The target is a putative bacterial pterin-4-alpha-carbinolamine dehydratase.

Target sequence: MSEHALSQPAIHLALKHLPSWQYQNNFIVNSYRFKNFVQAFEFMGRVADYAEQQNHHPDWSNCYNKVDISLTTHELGGVSERDFKLATLIEDLYQQYYLTK

Starting antibody Fv, numbered sequentially along each chain: VH: QVQLVQSGAEVKKPGASVKVSCKASGYTLKFSLVHWVRQAPGQGLEWMGYIHIGLGSTNYHQNFKDRVTMTRDTSISTAYMELSRLRSDDTAVYYCAREDIMEFLDQRMKPWGQGTTVTVSS VL: DIVMSQSPSSLSASVGDRVTITCKSSQSLYDVEVEANMLAWYQQKPGKSPKLLIYWGTNRESGVPDRFSGSGSGTDFTLTISSLQPEDFATYYCQQDYKNYTFGQGTKLEIK

Backbone model:
Amino acid sequence: MSEHALSQPAIHLALKHLPSWQYQNNFIVNSYRFKNFVQAFEFMGRVADYAEQQNHHPDWSNCYNKVDISLTTHELGGVSERDFKLATLIEDLYQQYYLTK
Amino acid sequence: QVQLVQSGAEVKKPGASVKVSCKASGYTLKFSLVHWVRQAPGQGLEWMGYIHIGLGSTNYHQNFKDRVTMTRDTSISTAYMELSRLRSDDTAVYYCAREDIMEFLDQRMKPWGQGTTVTVSS
Amino acid sequence: DIVMSQSPSSLSASVGDRVTITCKSSQSLYDVEVEANMLAWYQQKPGKSPKLLIYWGTNRESGVPDRFSGSGSGTDFTLTISSLQPEDFATYYCQQDYKNYTFGQGTKLEIK
Repeated sequence: MSEHALSQPAIHLALKHLPSWQYQNNFIVNSYRFKNFVQAFEFMGRVADYAEQQNHHPDWSNCYNKVDISLTTHELGGVSERDFKLATLIEDLYQQYYLTK
Repeated sequence: QVQLVQSGAEVKKPGASVKVSCKASGYTLKFSLVHWVRQAPGQGLEWMGYIHIGLGSTNYHQNFKDRVTMTRDTSISTAYMELSRLRSDDTAVYYCAREDIMEFLDQRMKPWGQGTTVTVSS
Repeated sequence: DIVMSQSPSSLSASVGDRVTITCKSSQSLYDVEVEANMLAWYQQKPGKSPKLLIYWGTNRESGVPDRFSGSGSGTDFTLTISSLQPEDFATYYCQQDYKNYTFGQGTKLEIK
């Protein structure tokens, strides 16, 4: 109800603490690389669990060992706090299980 | 209504380590930074660093980076700061402070914990 | 580190006085992408933890009395108390978060 799309300044402020993520074309975006396709697909499955828990889902694609993730809040017409919450969970997941390989 | 409650006062000998806890009540810290700031008797505020509670990543001030370790346990909404190889000039009140990084334009350290007095004496 | 220099280090004033405290940074605190000066002011009373007064140079935190105002930009910032009250006896700190976090050395305000 009180949720709204963030201004570009607010988006850039929040991105200061998610340095691998960028603001592009009304989305926040990141790309992740993995050792192989199996890891990339496993990562996507774990992200899917978070997305269902948050009731908020990414626009994303996978090519071999790369997963491209784009987040926006379509019903608000822009990036919102929900996108940053999911991005933080995704980043934590990557760092916890996948970063060192 | 977030409140930060810190562990109690500690007396330590030079060379020892101290670990101070900072527990959030009524709310998880998952999308916050927890800063640690100390204040020696009669002195100003000195920023030591922060931990990103959601990511576990840390950013330490250069003066402390080889002696400080900041950790967290998200299951109990608690952040920790450990300072090793204590010296007498580490005697200070140690504060934790939250910065919510999700709210629009909220680059603010609030709330602050009540402070933890650490005394280092031989 | 961005160095924050406060002036004066201490002052004495009477209830009802207008008080100004200045803060200078070693580099500009204006972030063009965030469109804000990355500067805050805190009040600390003896034996208590600091309390946020002003953020982004000029924005008053919720619950802070109107007599507190922040001004300035770039490298020069001012905290003003328009009519000093007895409860304003405290030490005041500026703080930058443009690059890492740095506090000024503090300004102790004593009531005559």

All structures and binding effects described here are computed predictions, not laboratory measurements.

What happens when heavy M102W is paired with light V34M? The pair is predicted to be very harmful. In the parent sequence, heavy M102 rests against target F84 and K85, and light V34 against target H12 and L13. The variant has no reliable bound structure. Larger side chains may crowd these spots, but either change could be responsible.

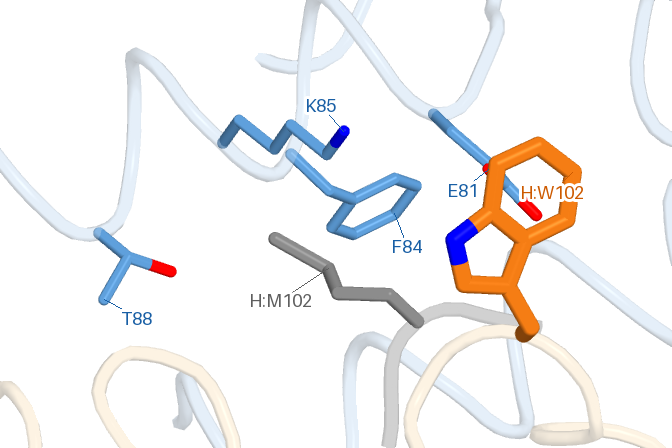
Heavy M102W overlaid on the parent's pose near target E81, F84, K85 and T88, with the old side chain gray, the new one orange and target residues blue. Dashes in these pictures mark polar contacts in a single prediction; the description keeps to bonds found in a majority of the models.

How do heavy L55D and F104L fare together? They are expected to reduce affinity sharply. Heavy L55 lies against target T88, E91 and D92, while heavy F104 meets target A10. The variant cannot be placed with confidence, though repulsion between the new aspartate and the two acidic target residues is a plausible cause.

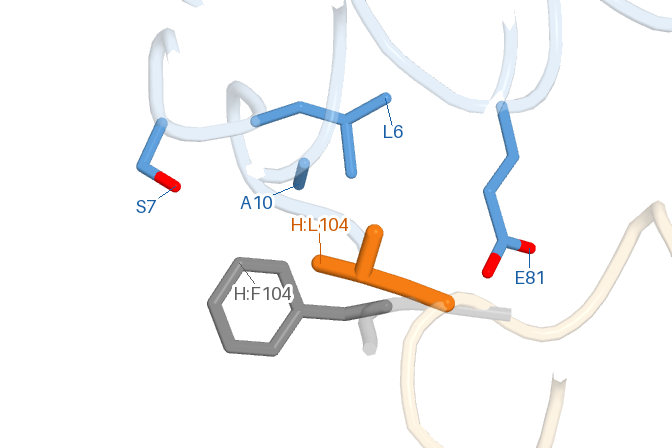
Heavy F104L overlaid on the parent's pose near target L6, S7, A10 and E81.

What about heavy Y50V with G54S? This step is predicted to be harmless but brings no gain, so the parent sequence stays. Valine gives up the tyrosine's contact with target H17. Serine brushes target T88 and D92, where glycine only grazes D92.

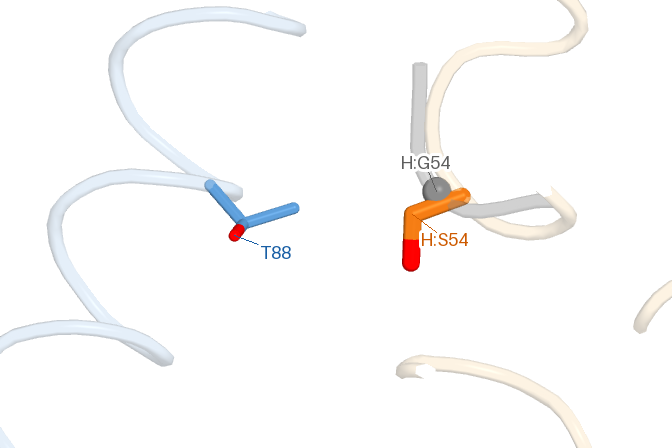
Heavy G54S beside target T88.

Does combining heavy F104H and light D31E make a difference? The combination is disfavored by the calculation. It puts a more polar ring where phenylalanine meets target A10, and lengthens the acid that forms a salt bridge with target K16. The resulting pose is too uncertain to show which matters.

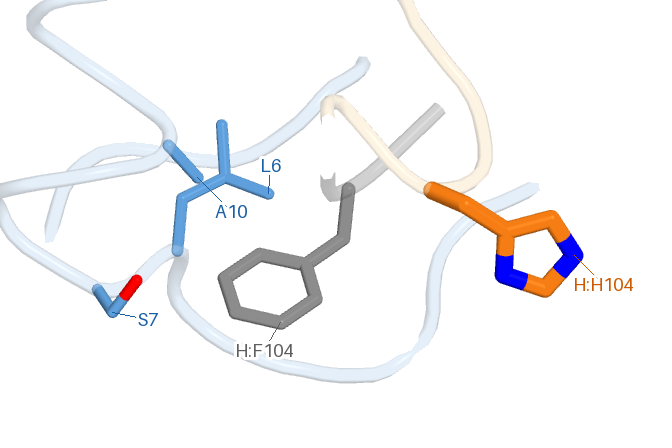
Heavy F104H near target L6, S7 and A10.

Where do heavy F31R and G54A lead? Together they are expected to reduce affinity. Heavy F31 sits against target K85 and T88, and heavy G54 hardly reaches target D92. Arginine would bring a positive charge near that lysine, which may be costly, but there is no dependable pose and the alanine could also contribute.

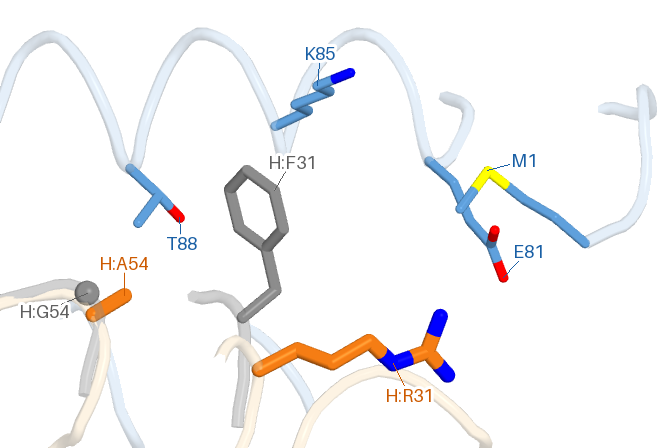
Heavy F31R and G54A with target M1, E81, K85 and T88.

What does heavy L105W do alone? The calculation neither favors nor disfavors it, and it is not kept. Leucine contacts target A10, whereas tryptophan finds no consistent partner, suggesting that this contact contributes little.

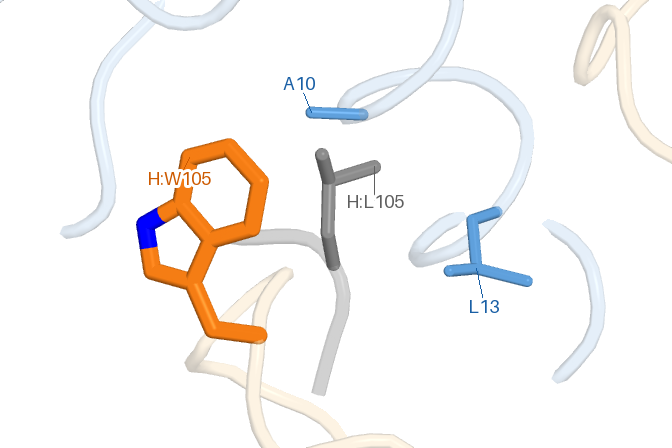
Heavy L105W near target A10 and L13.

And heavy G54E with light D31P? Affinity is expected to stay about level, so the parent sequence remains. Glutamate leans on target T88 but sits near the like charge of target D92, and proline removes the salt bridge to target K16. New contacts may compensate: that lysine forms a backbone hydrogen bond with light D97 and another hydrogen bond with light Y101, while light M38 meets target L13.

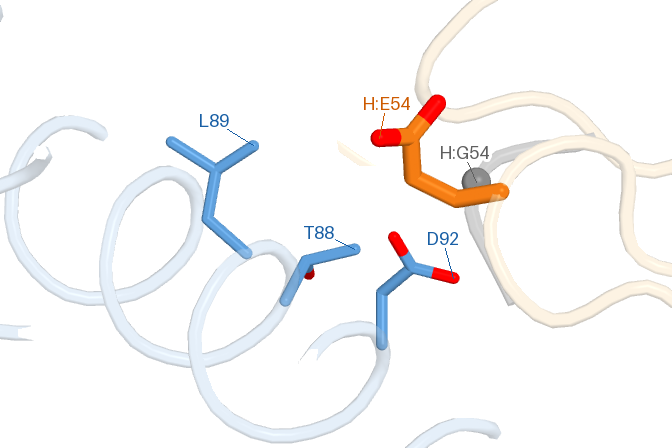
Heavy G54E among target T88, L89 and D92.

How does heavy G54T compare with the parent? It is predicted to be helpful and is carried forward. Where glycine only skims target D92, threonine settles against both T88 and D92. Its short, branched side chain probably fills a gap against the helix without adding charge. Elsewhere, heavy F104 gains contacts with target A14 and E81.

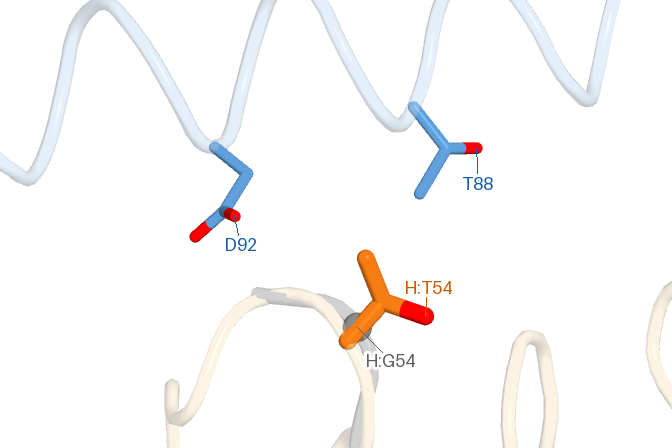
Heavy G54T beside target T88 and D92.

What follows from heavy F31L plus F104P? The step is predicted to be harmful. In the new parent sequence, heavy F31 reaches target K85, T88 and L89, and leucine keeps only the first two. Heavy F104 spans target L6, A10, A14 and E81, while proline merely grazes A10. Heavy M102 also loses target K85, although heavy I101 picks up target A14. The smaller side chains seem to cover too little surface.

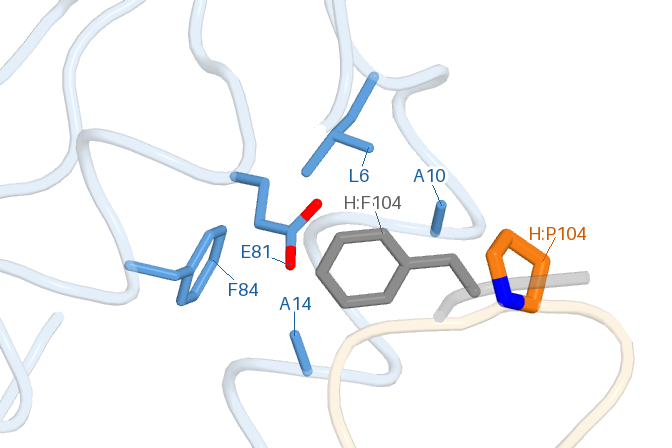
Heavy F104P with target L6, A10, A14, E81 and F84.

What if heavy I101L comes with light E33K? This pair is expected to enhance affinity greatly, and both changes join the parent sequence. Each position keeps its partner, target H17 for heavy 101 and target H12 for light 33, while heavy F104 trades target A10 for F84. Leucine may fit better, or losing the negative charge may help, but the contacts do not clearly explain so large a gain.

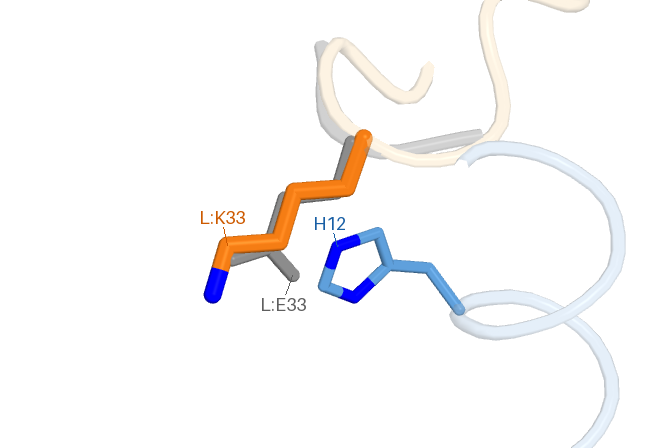
Light E33K beside target H12.

How does the design respond to heavy L55N and F104Y? They are strongly disfavored by the calculation, which yields no trustworthy pose. In the parent, heavy L55 covers target T88, E91 and D92, and heavy F104 nestles among target L6, A14, E81 and F84. Both replacements add polar groups that may be costly to bury.

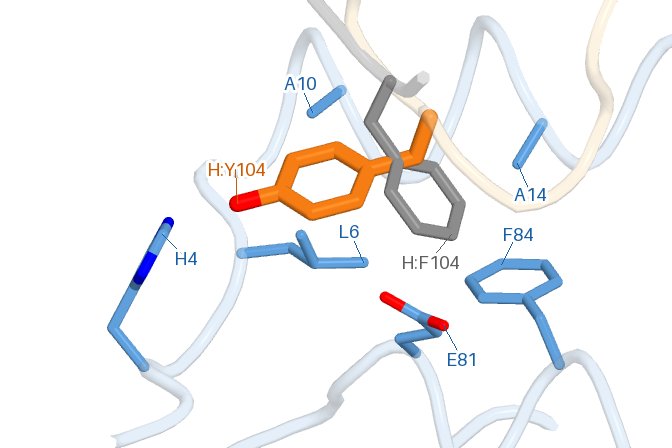
Heavy F104Y overlaid on the parent's pose near target L6, A14, E81 and F84.

What comes of heavy F31I with Y50P? A large drop in affinity is expected. Isoleucine retains the contacts with target K85 and T88, but proline loses the tyrosine's hold on target H17. Heavy M102 also parts from target K85, and heavy F104 from target A14 and E81. Since valine is tolerated at heavy 50 in an earlier pair, backbone distortion by proline or a poor isoleucine fit seems likelier than the lost histidine contact alone.

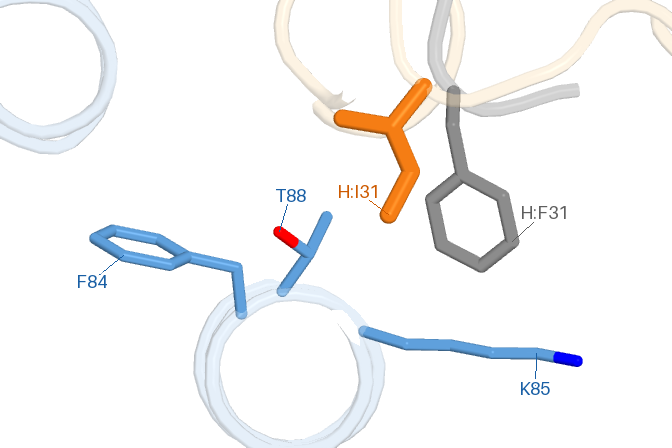
Heavy F31I near target F84, K85 and T88.

Does light K33Q alter anything? It is predicted to be harmless, with no advantage, and lysine stays. Both side chains rest on target H12, so a positive charge appears unnecessary here. The earlier gain more likely comes from removing the glutamate, from heavy I101L, or from both.

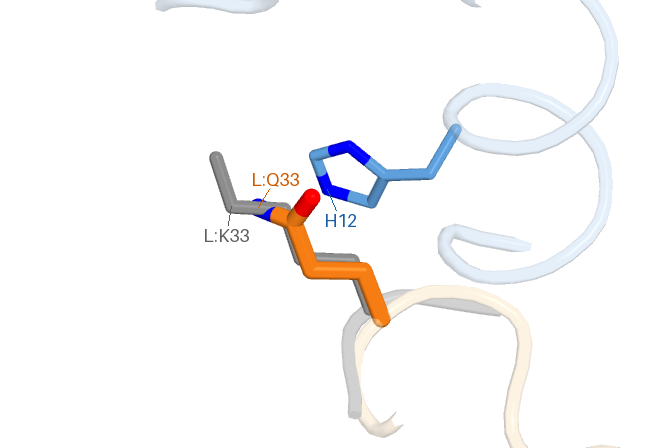
Light K33Q beside target H12.

What is the effect of heavy L55T by itself? It is predicted to be very harmful. Leucine stretches across target T88, E91 and D92, but threonine reaches only D92. This isolated change suggests that hydrophobic reach matters here, in keeping with the pairs containing aspartate or asparagine. Even acidic target residues offer carbon atoms to pack against.

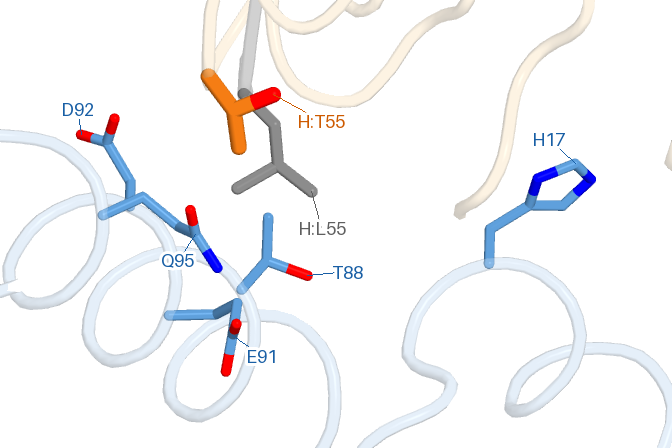
Heavy L55T with target H17, T88, E91, D92 and Q95.

How about heavy H52N alongside light V34A? The calculation strongly disfavors them. Heavy 52 swaps a faint contact with target T88 for one with target H17. Light V34 fits against target H12 and L13, whereas alanine only brushes target P9 and H12. Heavy Q107 also loses target L13, though light M38 gains it. Thinner packing along this helix is a likely cost, but the two changes cannot be separated.

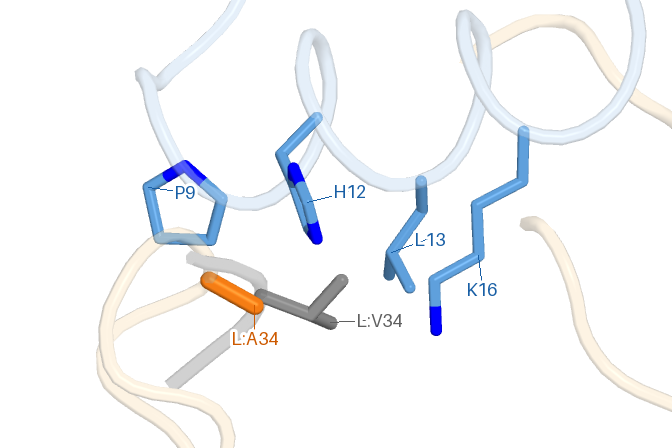
Light V34A near target P9, H12, L13 and K16.

What do heavy L105T and D106S bring? They are favored by the calculation, and both are kept. In the parent sequence, heavy L105 only skims target A10 and heavy D106 has no stable partner. Both new side chains lightly touch target L13. Such faint contacts do not explain the gain, which might reflect loop shape or the removal of a charge.

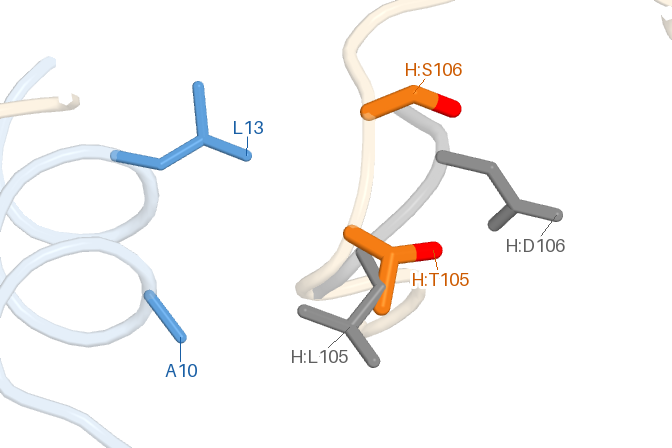
Heavy L105T and D106S near target A10 and L13.

The best design of the series carries heavy G54T, I101L, L105T and D106S with light E33K. Its interface is modelled with confidence, and it is predicted to bind far better than the start.

Final sequence: VH: QVQLVQSGAEVKKPGASVKVSCKASGYTLKFSLVHWVRQAPGQGLEWMGYIHITLGSTNYHQNFKDRVTMTRDTSISTAYMELSRLRSDDTAVYYCAREDLMEFTSQRMKPWGQGTTVTVSS VL: DIVMSQSPSSLSASVGDRVTITCKSSQSLYDVKVEANMLAWYQQKPGKSPKLLIYWGTNRESGVPDRFSGSGSGTDFTLTISSLQPEDFATYYCQQDYKNYTFGQGTKLEIK

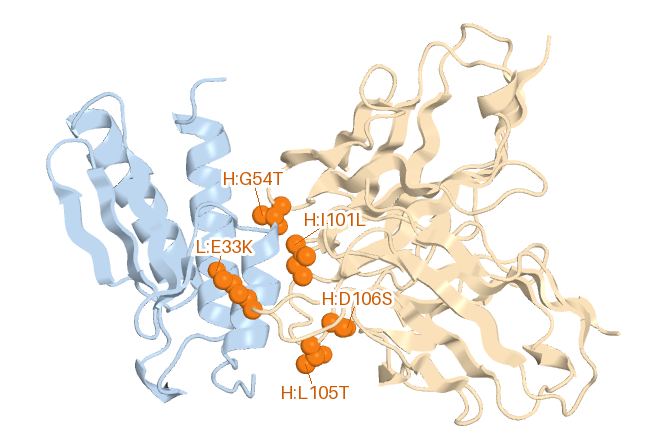
The final complex, with the target pale blue, the binder pale orange and side chains that differ from the start as orange spheres.

Against this target, the predictions favor close packing along its helices. Heavy 55 is best served by leucine across target T88, E91 and D92, with a compact threonine beside it at heavy 54. These two preferences have the most direct support, because single changes test them.

Paired changes point to phenylalanine at heavy 31 against target K85 and T88, methionine at heavy 102 against target F84 and K85, and phenylalanine at heavy 104 among target L6, A14, E81 and F84. They also support leucine at heavy 101 on target H17, valine at light 34 on target H12 and L13, and small polar residues at heavy 105 and 106. Light 33 takes lysine or glutamine about equally well, and the salt bridge to target K16 appears replaceable.

The predictions argue against short polar side chains at heavy 55 and, less certainly, against replacing either phenylalanine, enlarging heavy 102, resizing light 34 or placing proline at heavy 50.